# Substitutions in a minibinder against BH0641

The target was the BH0641 protein of *Halalkalibacterium halodurans*, and its binding site was a largely helical surface bordered by loops. The binder was a 68-residue, three-helix miniprotein.

Target sequence: MAKKKADLLLHPVRMRIIQAIMSKKPMSPLELLEVLQDVPQATLYRQIKVLEDADILRVVSTHKRRGALEKVYGIDQETLHIPDDELEHTTREEHVRYYLTYQANVLQEVEAYVMSRDPNHYKEDGFGYWQTPLHLTEQEQQEFAEKLVELVQTYAQNEPRSDRNTVTMATTFVPHIKGESS

Starting binder: SPRPPTRTERIVIAFFAQAFELYVRGSFSREYALGIGRAFFDDFDPDEQRELAPYYEAFRRAVRRRPQ

Computed backbone of the complex, before any changes:
Amino acid sequence: MAKKKADLLLHPVRMRIIQAIMSKKPMSPLELLEVLQDVPQATLYRQIKVLEDADILRVVSTHKRRGALEKVYGIDQETLHIPDDELEHTTREEHVRYYLTYQANVLQEVEAYVMSRDPNHYKEDGFGYWQTPLHLTEQEQQEFAEKLVELVQTYAQNEPRSDRNTVTMATTFVPHIKGESS
Amino acid sequence: SPRPPTRTERIVIAFFAQAFELYVRGSFSREYALGIGRAFFDDFDPDEQRELAPYYEAFRRAVRRRPQ
């Protein structure tokens, strides 16, 4: 059975690989091993191959390291987009499973940060979470989405730098159900 | 294993805990909860499944033990 793109993207080990590459300049498998030290090497290489074969990872260069050629991988952000035709065939059960996986990854990241950092640094570090309703017409929703994408891309395209902190932005939009039926 | 969970294991634990909570609240039937857990677990490679099996089996046991 062919894997859906959401299945490829929303897997604990693969999400960590993708996040690492997106957070840093293109990375080699050896660099990924250094960052993802709890992932066994055989598992890491298998998951990299899965992502490469699915065209989620792209080889951006090759260089010699320790006597062997080693691929260096990057990710084009548009490849993280799930196609509309796949979404049309995604079941309610699959959507719930995908969201649970996403939420579990976010929770792990929050826990790791909070437990490693003193609370008096949270504001300065940019840690925060909150919810608010947005009251939008169809046109306003389209305009908001376009502005949000543009704003996020302005900073997502920045190169890593010693004076730049990396912050994961995790966003969920949940439409409210109008009181039509129970 | 008495060692602390790895980061991947913590994600897996969180997934099953959330799925179990939805079962406890009545949002999931027993069959639906077990199906969600199976679909999640089946996407791991065999080596990963061996390492993660204790978490999956604990989830299955918990869902089975708590009738609706």
């Amino acid at each position: 059975m062919a894997k859906k793109k959401a299945d490829l993207l929303l897997h604990p080990v693969r999400m960590r690989i993708i996040q690492a590459i997106m957070s840093k300049k293109p990375m080699s498998p050896l660099e990924l091993l250094e960052v993802l030290q709890d992932v066994p090497q055989a598992t890491l290489y298998r998951q990299i191959k899965v992502l490469e074969d699915a065209d989620i990872l792209r080889v951006v260069s090759t260089h010699k390291r320790r006597g062997a050629l080693e691929k260096v991988y990057g990710i084009d952000q548009e490849t993280l987009h799930i196609p509309d035709d796949e979404l049309e065939h995604t079941t309610r059960e699959e959507h719930v499973r995908y969201y649970l996986t996403y939420q579990a990854n976010v929770l792990q990241e929050v826990e790791a940060y909070v437990m490693s950092r003193d609370p008096n640094h949270y504001k300065e570090d940019g840690f925060g979470y909150w919810q608010t309703p947005l009251h939008l017409t169809e046109q306003e929703q389209q305009e908001f989405a376009e502005k949000l994408v543009e704003l996020v891309q302005t900073y997502a395209q920045n190169e890593p730098r010693s004076d730049r902190n990396t912050v994961t932005m995790a966003t969920t939009f949940v439409p409210h159900i109008k009181g039509e039926s129970s | 294993s008495p060692r602390p969970p790895t980061r991947t294991e913590r994600i897996v634990i969180a997934f099953f805990a959330q799925a179990f909570e939805l079962y406890v609240r009545g949002s999931f039937s027993r069959e639906y909860a077990l199906g969600i857990g199976r679909a999640f677990f089946d996407d791991f490679d065999p080596d990963e499944q061996r390492e993660l099996a204790p978490y999956y089996e604990a989830f299955r046991r918990a869902v089975r033990r708590r009738p609706q």

Binder helices 1 and 2 lay against a helical stretch of the target from E93 to A112, with target H11, P12 and R16 alongside. Acidic residues around the start of binder helix 3 met target T43, R46 and Q47. All structures and binding outcomes here were computed, and none was checked by experiment. Each round modified the best design so far, called the incumbent.

## R7E

Binder R7, in helix 1, rested against target Q108 and the like-charged R16, with a backbone hydrogen bond to target D38. Versus the starting design, R7E was predicted to bind about equally well and was not kept. Glutamate formed a salt bridge with R16 but lost the backbone bond and approached the acidic D38, probably trading one repulsion for another.

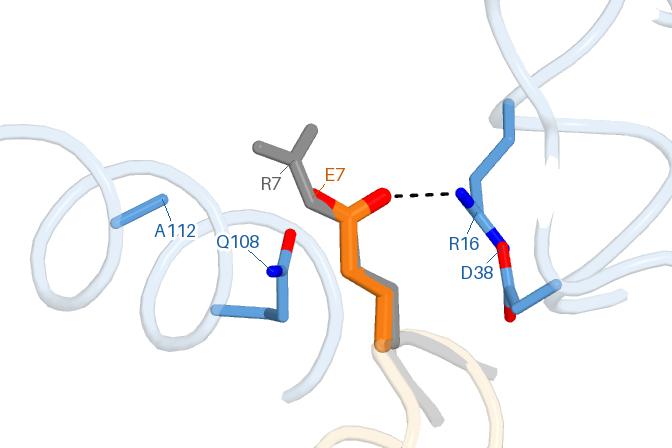
R7E beside target R16, D38 and Q108, with the old side chain gray, the new one orange and target residues blue. The close-ups each come from a single predicted structure, whose polar contacts are dashed; some don't hold up in repeat predictions, and the text doesn't count them.

## A19L

Binder A19, in helix 1, only grazed target L100. With A19L applied, predicted binding was enhanced, and the variant became the incumbent. Leucine packed against L100, presumably burying nonpolar surface that a methyl group could not cover.

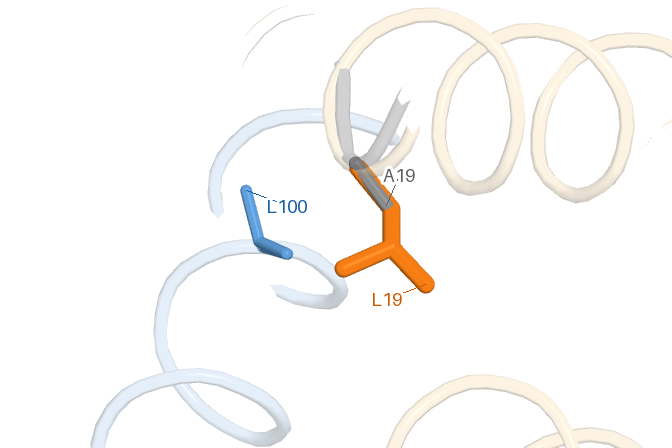
A19L beside target L100.

## Q18I and L22V

In binder helix 1, Q18 touched and hydrogen-bonded to target Q103, while L22 leaned on target L100. Modelled binding after Q18I and L22V was reduced, and the pair was dropped. Isoleucine contacted L100 and Q103 without the hydrogen bond, and the shorter valine made no lasting target contact. Either loss could have been responsible.

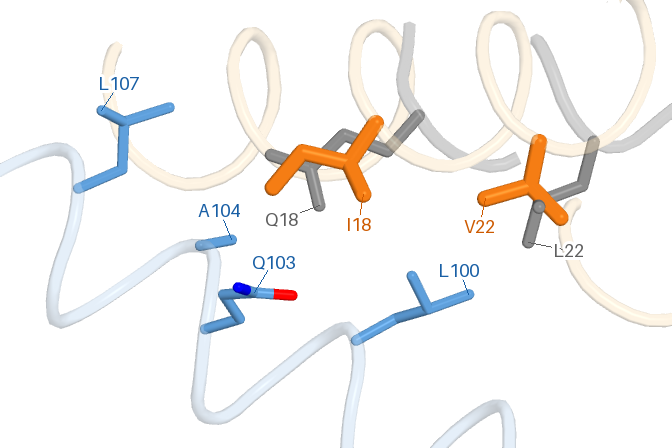
Q18I and L22V with target L100, Q103, A104 and L107.

## R7Y and A39Q

In the incumbent, binder R7 supplemented its earlier contacts with a hydrogen bond to target Q108 and a salt bridge to target E109. Binder A39, in helix 2, touched target R97. The computed effect of R7Y with A39Q was neutral, and neither was retained. Tyrosine preserved only the packing on R16 and Q108, while glutamine added a hydrogen bond to R97. The changes may have offset each other, or both may have mattered little.

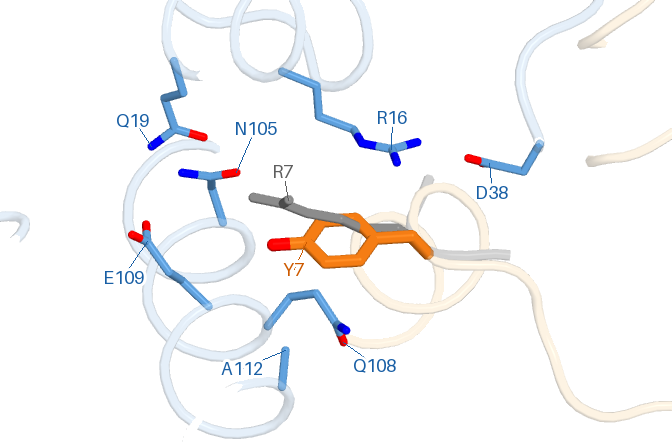
R7Y among target R16, D38, Q108 and E109.

## I36L

Binder I36, in helix 2, sat against target E93, V96 and R97 and made a backbone hydrogen bond to E93. With I36L included, the binder was expected to underperform the incumbent, so isoleucine stayed. Leucine lost the R97 contact and the backbone bond. Elsewhere, binder R10 left target Q108 and binder Y32 lost its bond to E93, although binder T8 gained one to target D38. Because leucine and isoleucine are isomers, the position of the branch probably mattered.

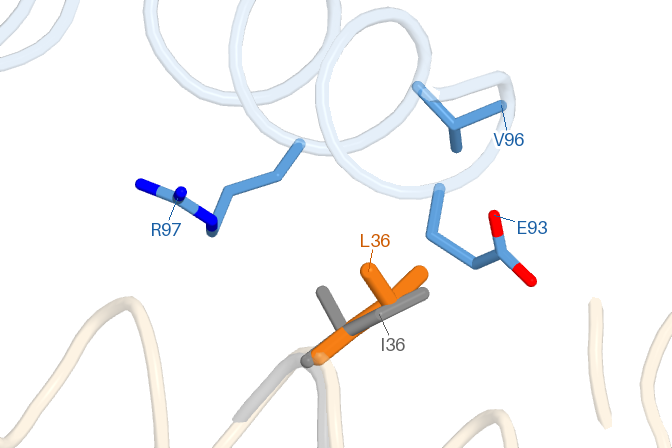
I36L with target E93, V96 and R97.

## R10S and I36Y

Binder R10, in helix 1, lay against target Q108, and binder I36 against target E93, V96 and R97. Predicted binding after R10S and I36Y was far worse than that of the incumbent, and both were discarded. The binder could not be placed reliably, so no new contacts could be assigned. A poorly fitting tyrosine would agree with the sensitivity to shape suggested by I36L, but R10S may also have contributed.

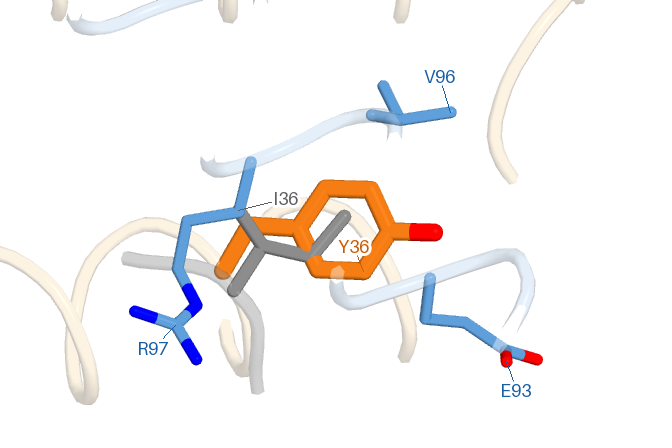
I36Y with target E93, V96 and R97.

## D43L

Binder D43, in helix 2, formed salt bridges with target K3 and R14, and met target H11 through packing and a backbone hydrogen bond. Versus the incumbent, D43L was modelled to bind about as well and was not adopted. Leucine exchanged those interactions for contact with target D7; binder F40 also reached target R97, while binder R10 left target Q108. The salt bridges may have been worth little, as is common for charges exposed to water.

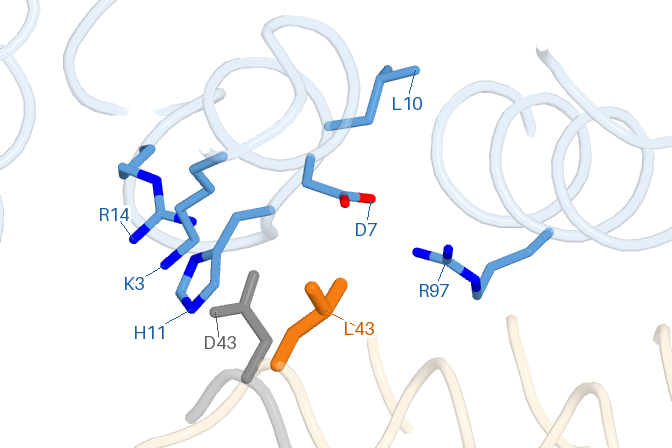
D43L among target K3, D7, H11 and R14.

## R7H

This round returned to binder R7, which engaged target R16, D38, Q108 and E109. With R7H applied, predicted binding was maintained, and the incumbent stood. Histidine hydrogen-bonded to R16 and kept the packing and the backbone bond to D38, but lost the polar links to Q108 and E109. Binder T8 and I11 also lost their R16 contacts. Position 7 appeared tolerant, perhaps because every residue tried still packed on R16 and Q108.

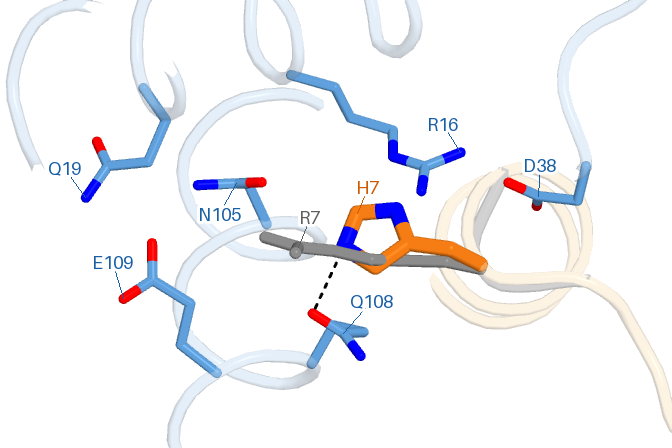
R7H among target R16, D38, Q108 and E109.

## Y32Q

Binder Y32, in helix 2, rested on target E93 and hydrogen-bonded to its backbone. Computed binding after Y32Q improved, and the substitution joined A19L in the incumbent. Glutamine hydrogen-bonded to E93 without the ring's packing. Binder F40 gained contact with target R97, while binder F15 and I36 lost contact with target T101 and V96, respectively. A smaller, flexible polar group may have suited this acidic neighbor, although the contacts alone did not explain the gain.

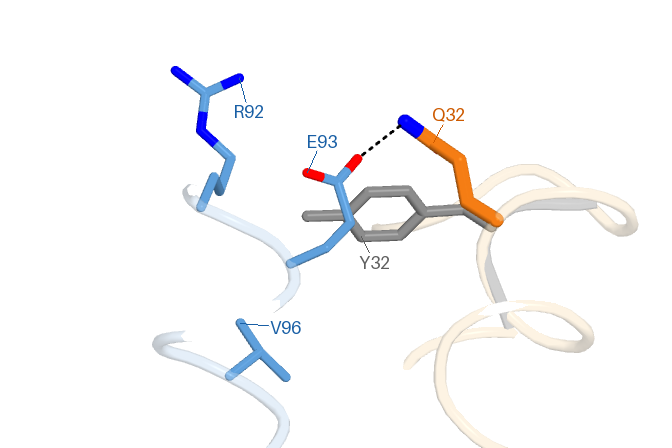
Y32Q with target R92, E93 and V96.

## A39E

Binder A39 presented its methyl group to target R97. The predicted effect of A39E was neutral, and alanine remained. Despite its complementary charge, glutamate merely packed against R97 and formed no salt bridge, which may explain the lack of benefit. Binder F28 gained contact with target E93, while binder F40 left R97 and binder T8 lost its backbone bond to target D38.

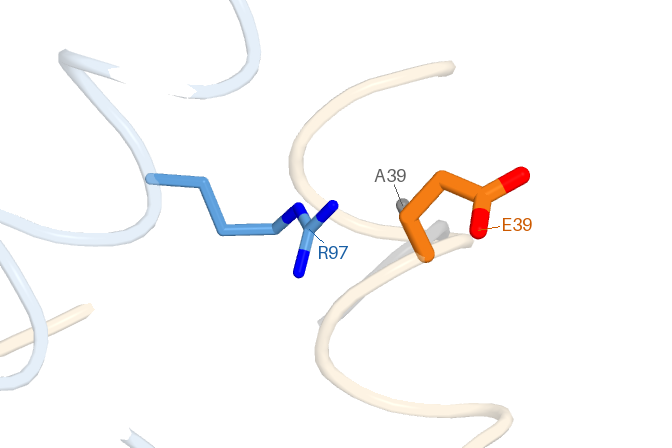
A39E beside target R97.

## F44Y and D45I

In the loop after binder helix 2, F44 covered target H11 and P12. Binder D45 made a close salt bridge with target R46 and a hydrogen bond to target Q47. With F44Y and D45I included, the binder was expected to fall far short of the incumbent, and the pair was rejected. Tyrosine kept the ring's contacts, whereas isoleucine touched R46 without either polar interaction. Losing aspartate was the likelier cause, but a penalty from the added hydroxyl could not be excluded.

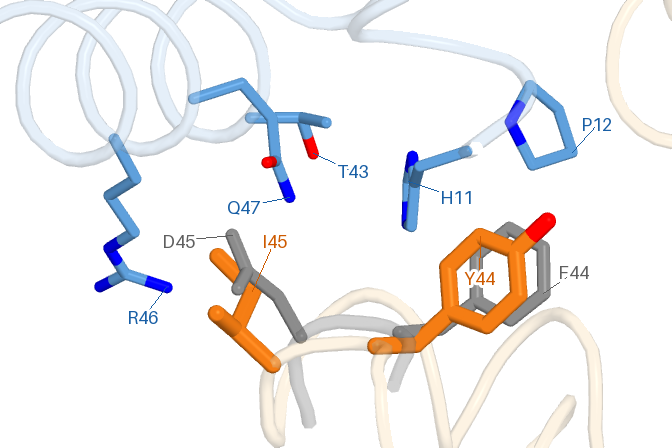
F44Y and D45I with target H11, P12, R46 and Q47.

## E51I and L52N

Binder E51 and L52, in helix 3, had no persistent contact with the target. Modelled binding after E51I and L52N was better than that of the incumbent, and both were carried forward. Isoleucine reached target P40, while asparagine stayed off the interface. Binder T8, F15 and D45 gained interactions with target D38, T101 and T43, respectively; binder R7 and D43 lost backbone bonds, and binder R10 left target Q108. Nonpolar packing on proline plausibly helped, but neither substitution was tested alone.

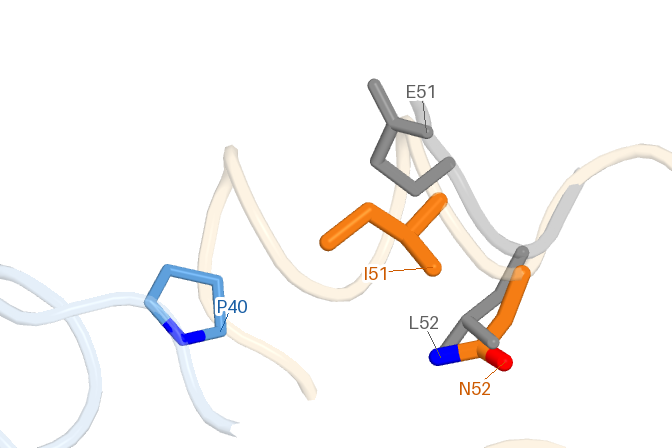
E51I and L52N with target P40.

## R65E

Binder R65 lay in helix 3, away from the target. Versus the incumbent, R65E was predicted to bind about equally well and was not kept. Glutamate likewise made no stable contact, so the charge reversal was probably too remote to matter.

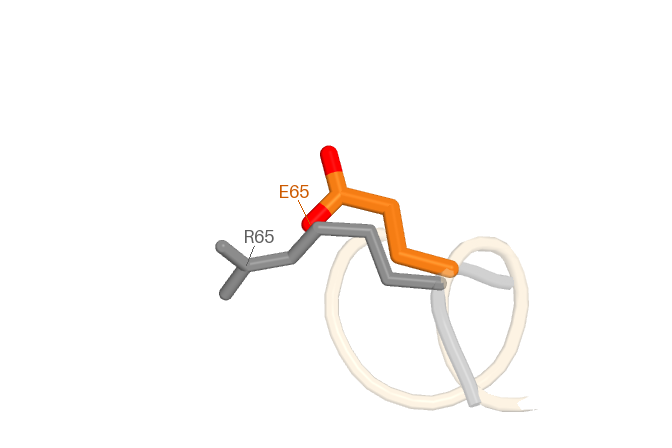
R65E, with no target residue near enough to be drawn.

## I11H and F28N

Binder I11, in helix 1, nestled among target P12, R16, A104, N105 and Q108, and binder loop residue F28 touched target V96. With I11H and F28N applied, computed binding was reduced, and both were dropped. Histidine hydrogen-bonded to the backbone of target T101 but lost R16 and Q108, and asparagine no longer held V96. Neighboring contacts also shifted. Replacing a hydrophobic side chain with a polar one could have been costly at either position.

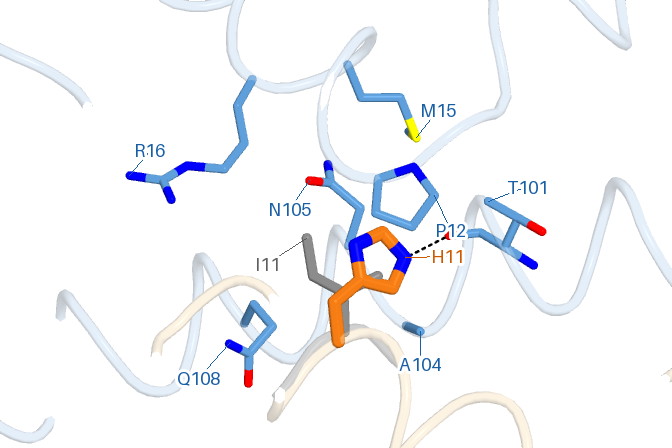
I11H among target P12, R16, T101, A104, N105 and Q108.

## I11F

Here binder I11 was changed alone, within the same cluster around target P12 and R16. With I11F included, the binder was expected to underperform the incumbent by a wide margin, so isoleucine stayed. Phenylalanine gained target T101 but lost R16, and binder T8 lost its hydrogen bonds to target R16 and D38. The larger ring probably displaced the start of helix 1, a cost that new backbone bonds from binder R7 and D43 apparently did not repay.

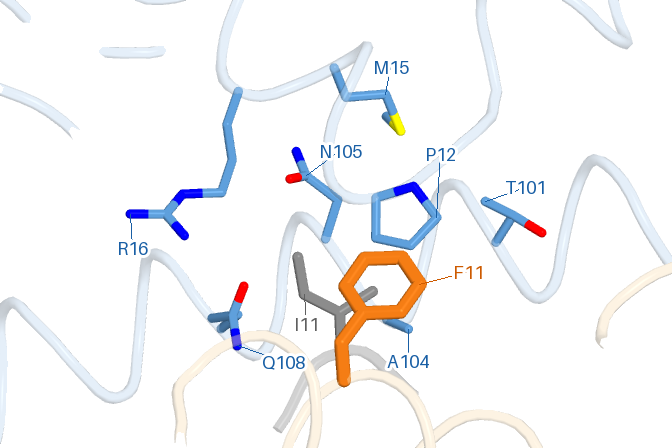
I11F among target P12, R16, T101, A104, N105 and Q108.

## F15Y

Binder F15, in helix 1, lay across target R97, L100 and T101. Predicted binding after F15Y was on par with that of the incumbent, which was retained. Tyrosine touched the same residues, suggesting that the ring supplied the interaction and the hydroxyl was simply tolerated.

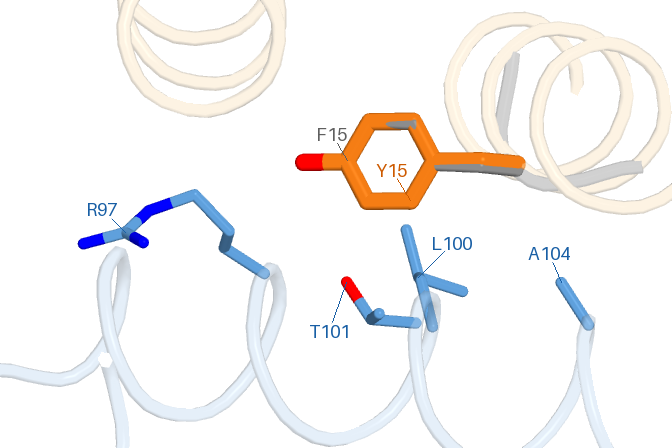
F15Y with target R97, L100, T101 and A104.

## The design carrying A19L, Y32Q, E51I and L52N

The best design in the series combined these four substitutions. Its interface was modelled with confidence, and it was predicted to bind far better than the starting design.

Final binder: SPRPPTRTERIVIAFFAQLFELYVRGSFSREQALGIGRAFFDDFDPDEQRINAPYYEAFRRAVRRRPQ

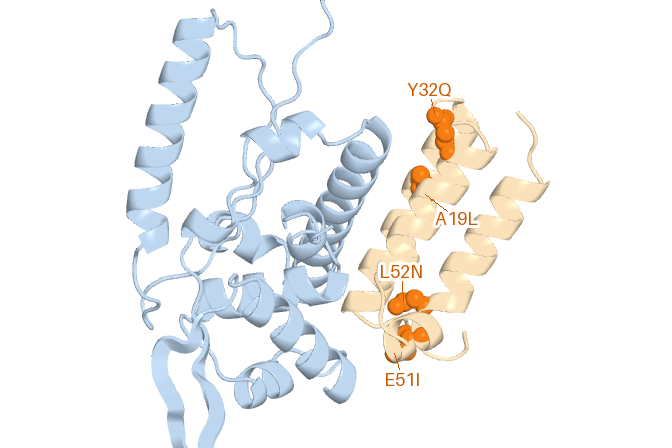
The final complex, with the target pale blue, the binder pale orange and side chains that differ from the start as orange spheres.

The predictions favored a closely fitted hydrophobic center, with isoleucine at binder position 11 between target P12 and A104, isoleucine at 36 against target E93 and R97, and leucine at 19 on target L100. Either phenylalanine or tyrosine served at 15. Around this center they favored glutamine at binder position 32, bonded to target E93. Paired substitutions gave less direct support for binder Q18 and D45 as polar partners of target Q103 and R46, and for binder L22, F28 and I51 as nonpolar cover for target L100, V96 and P40.

The predictions disfavored phenylalanine at binder position 11, even the conservative leucine at 36, and the paired changes at 10 and 36, 11 and 28, 18 and 22, and 44 and 45. Binder positions 7, 39, 43 and 65 tolerated the residues tried, and adding a complementary charge at 7 or 39 brought no predicted gain.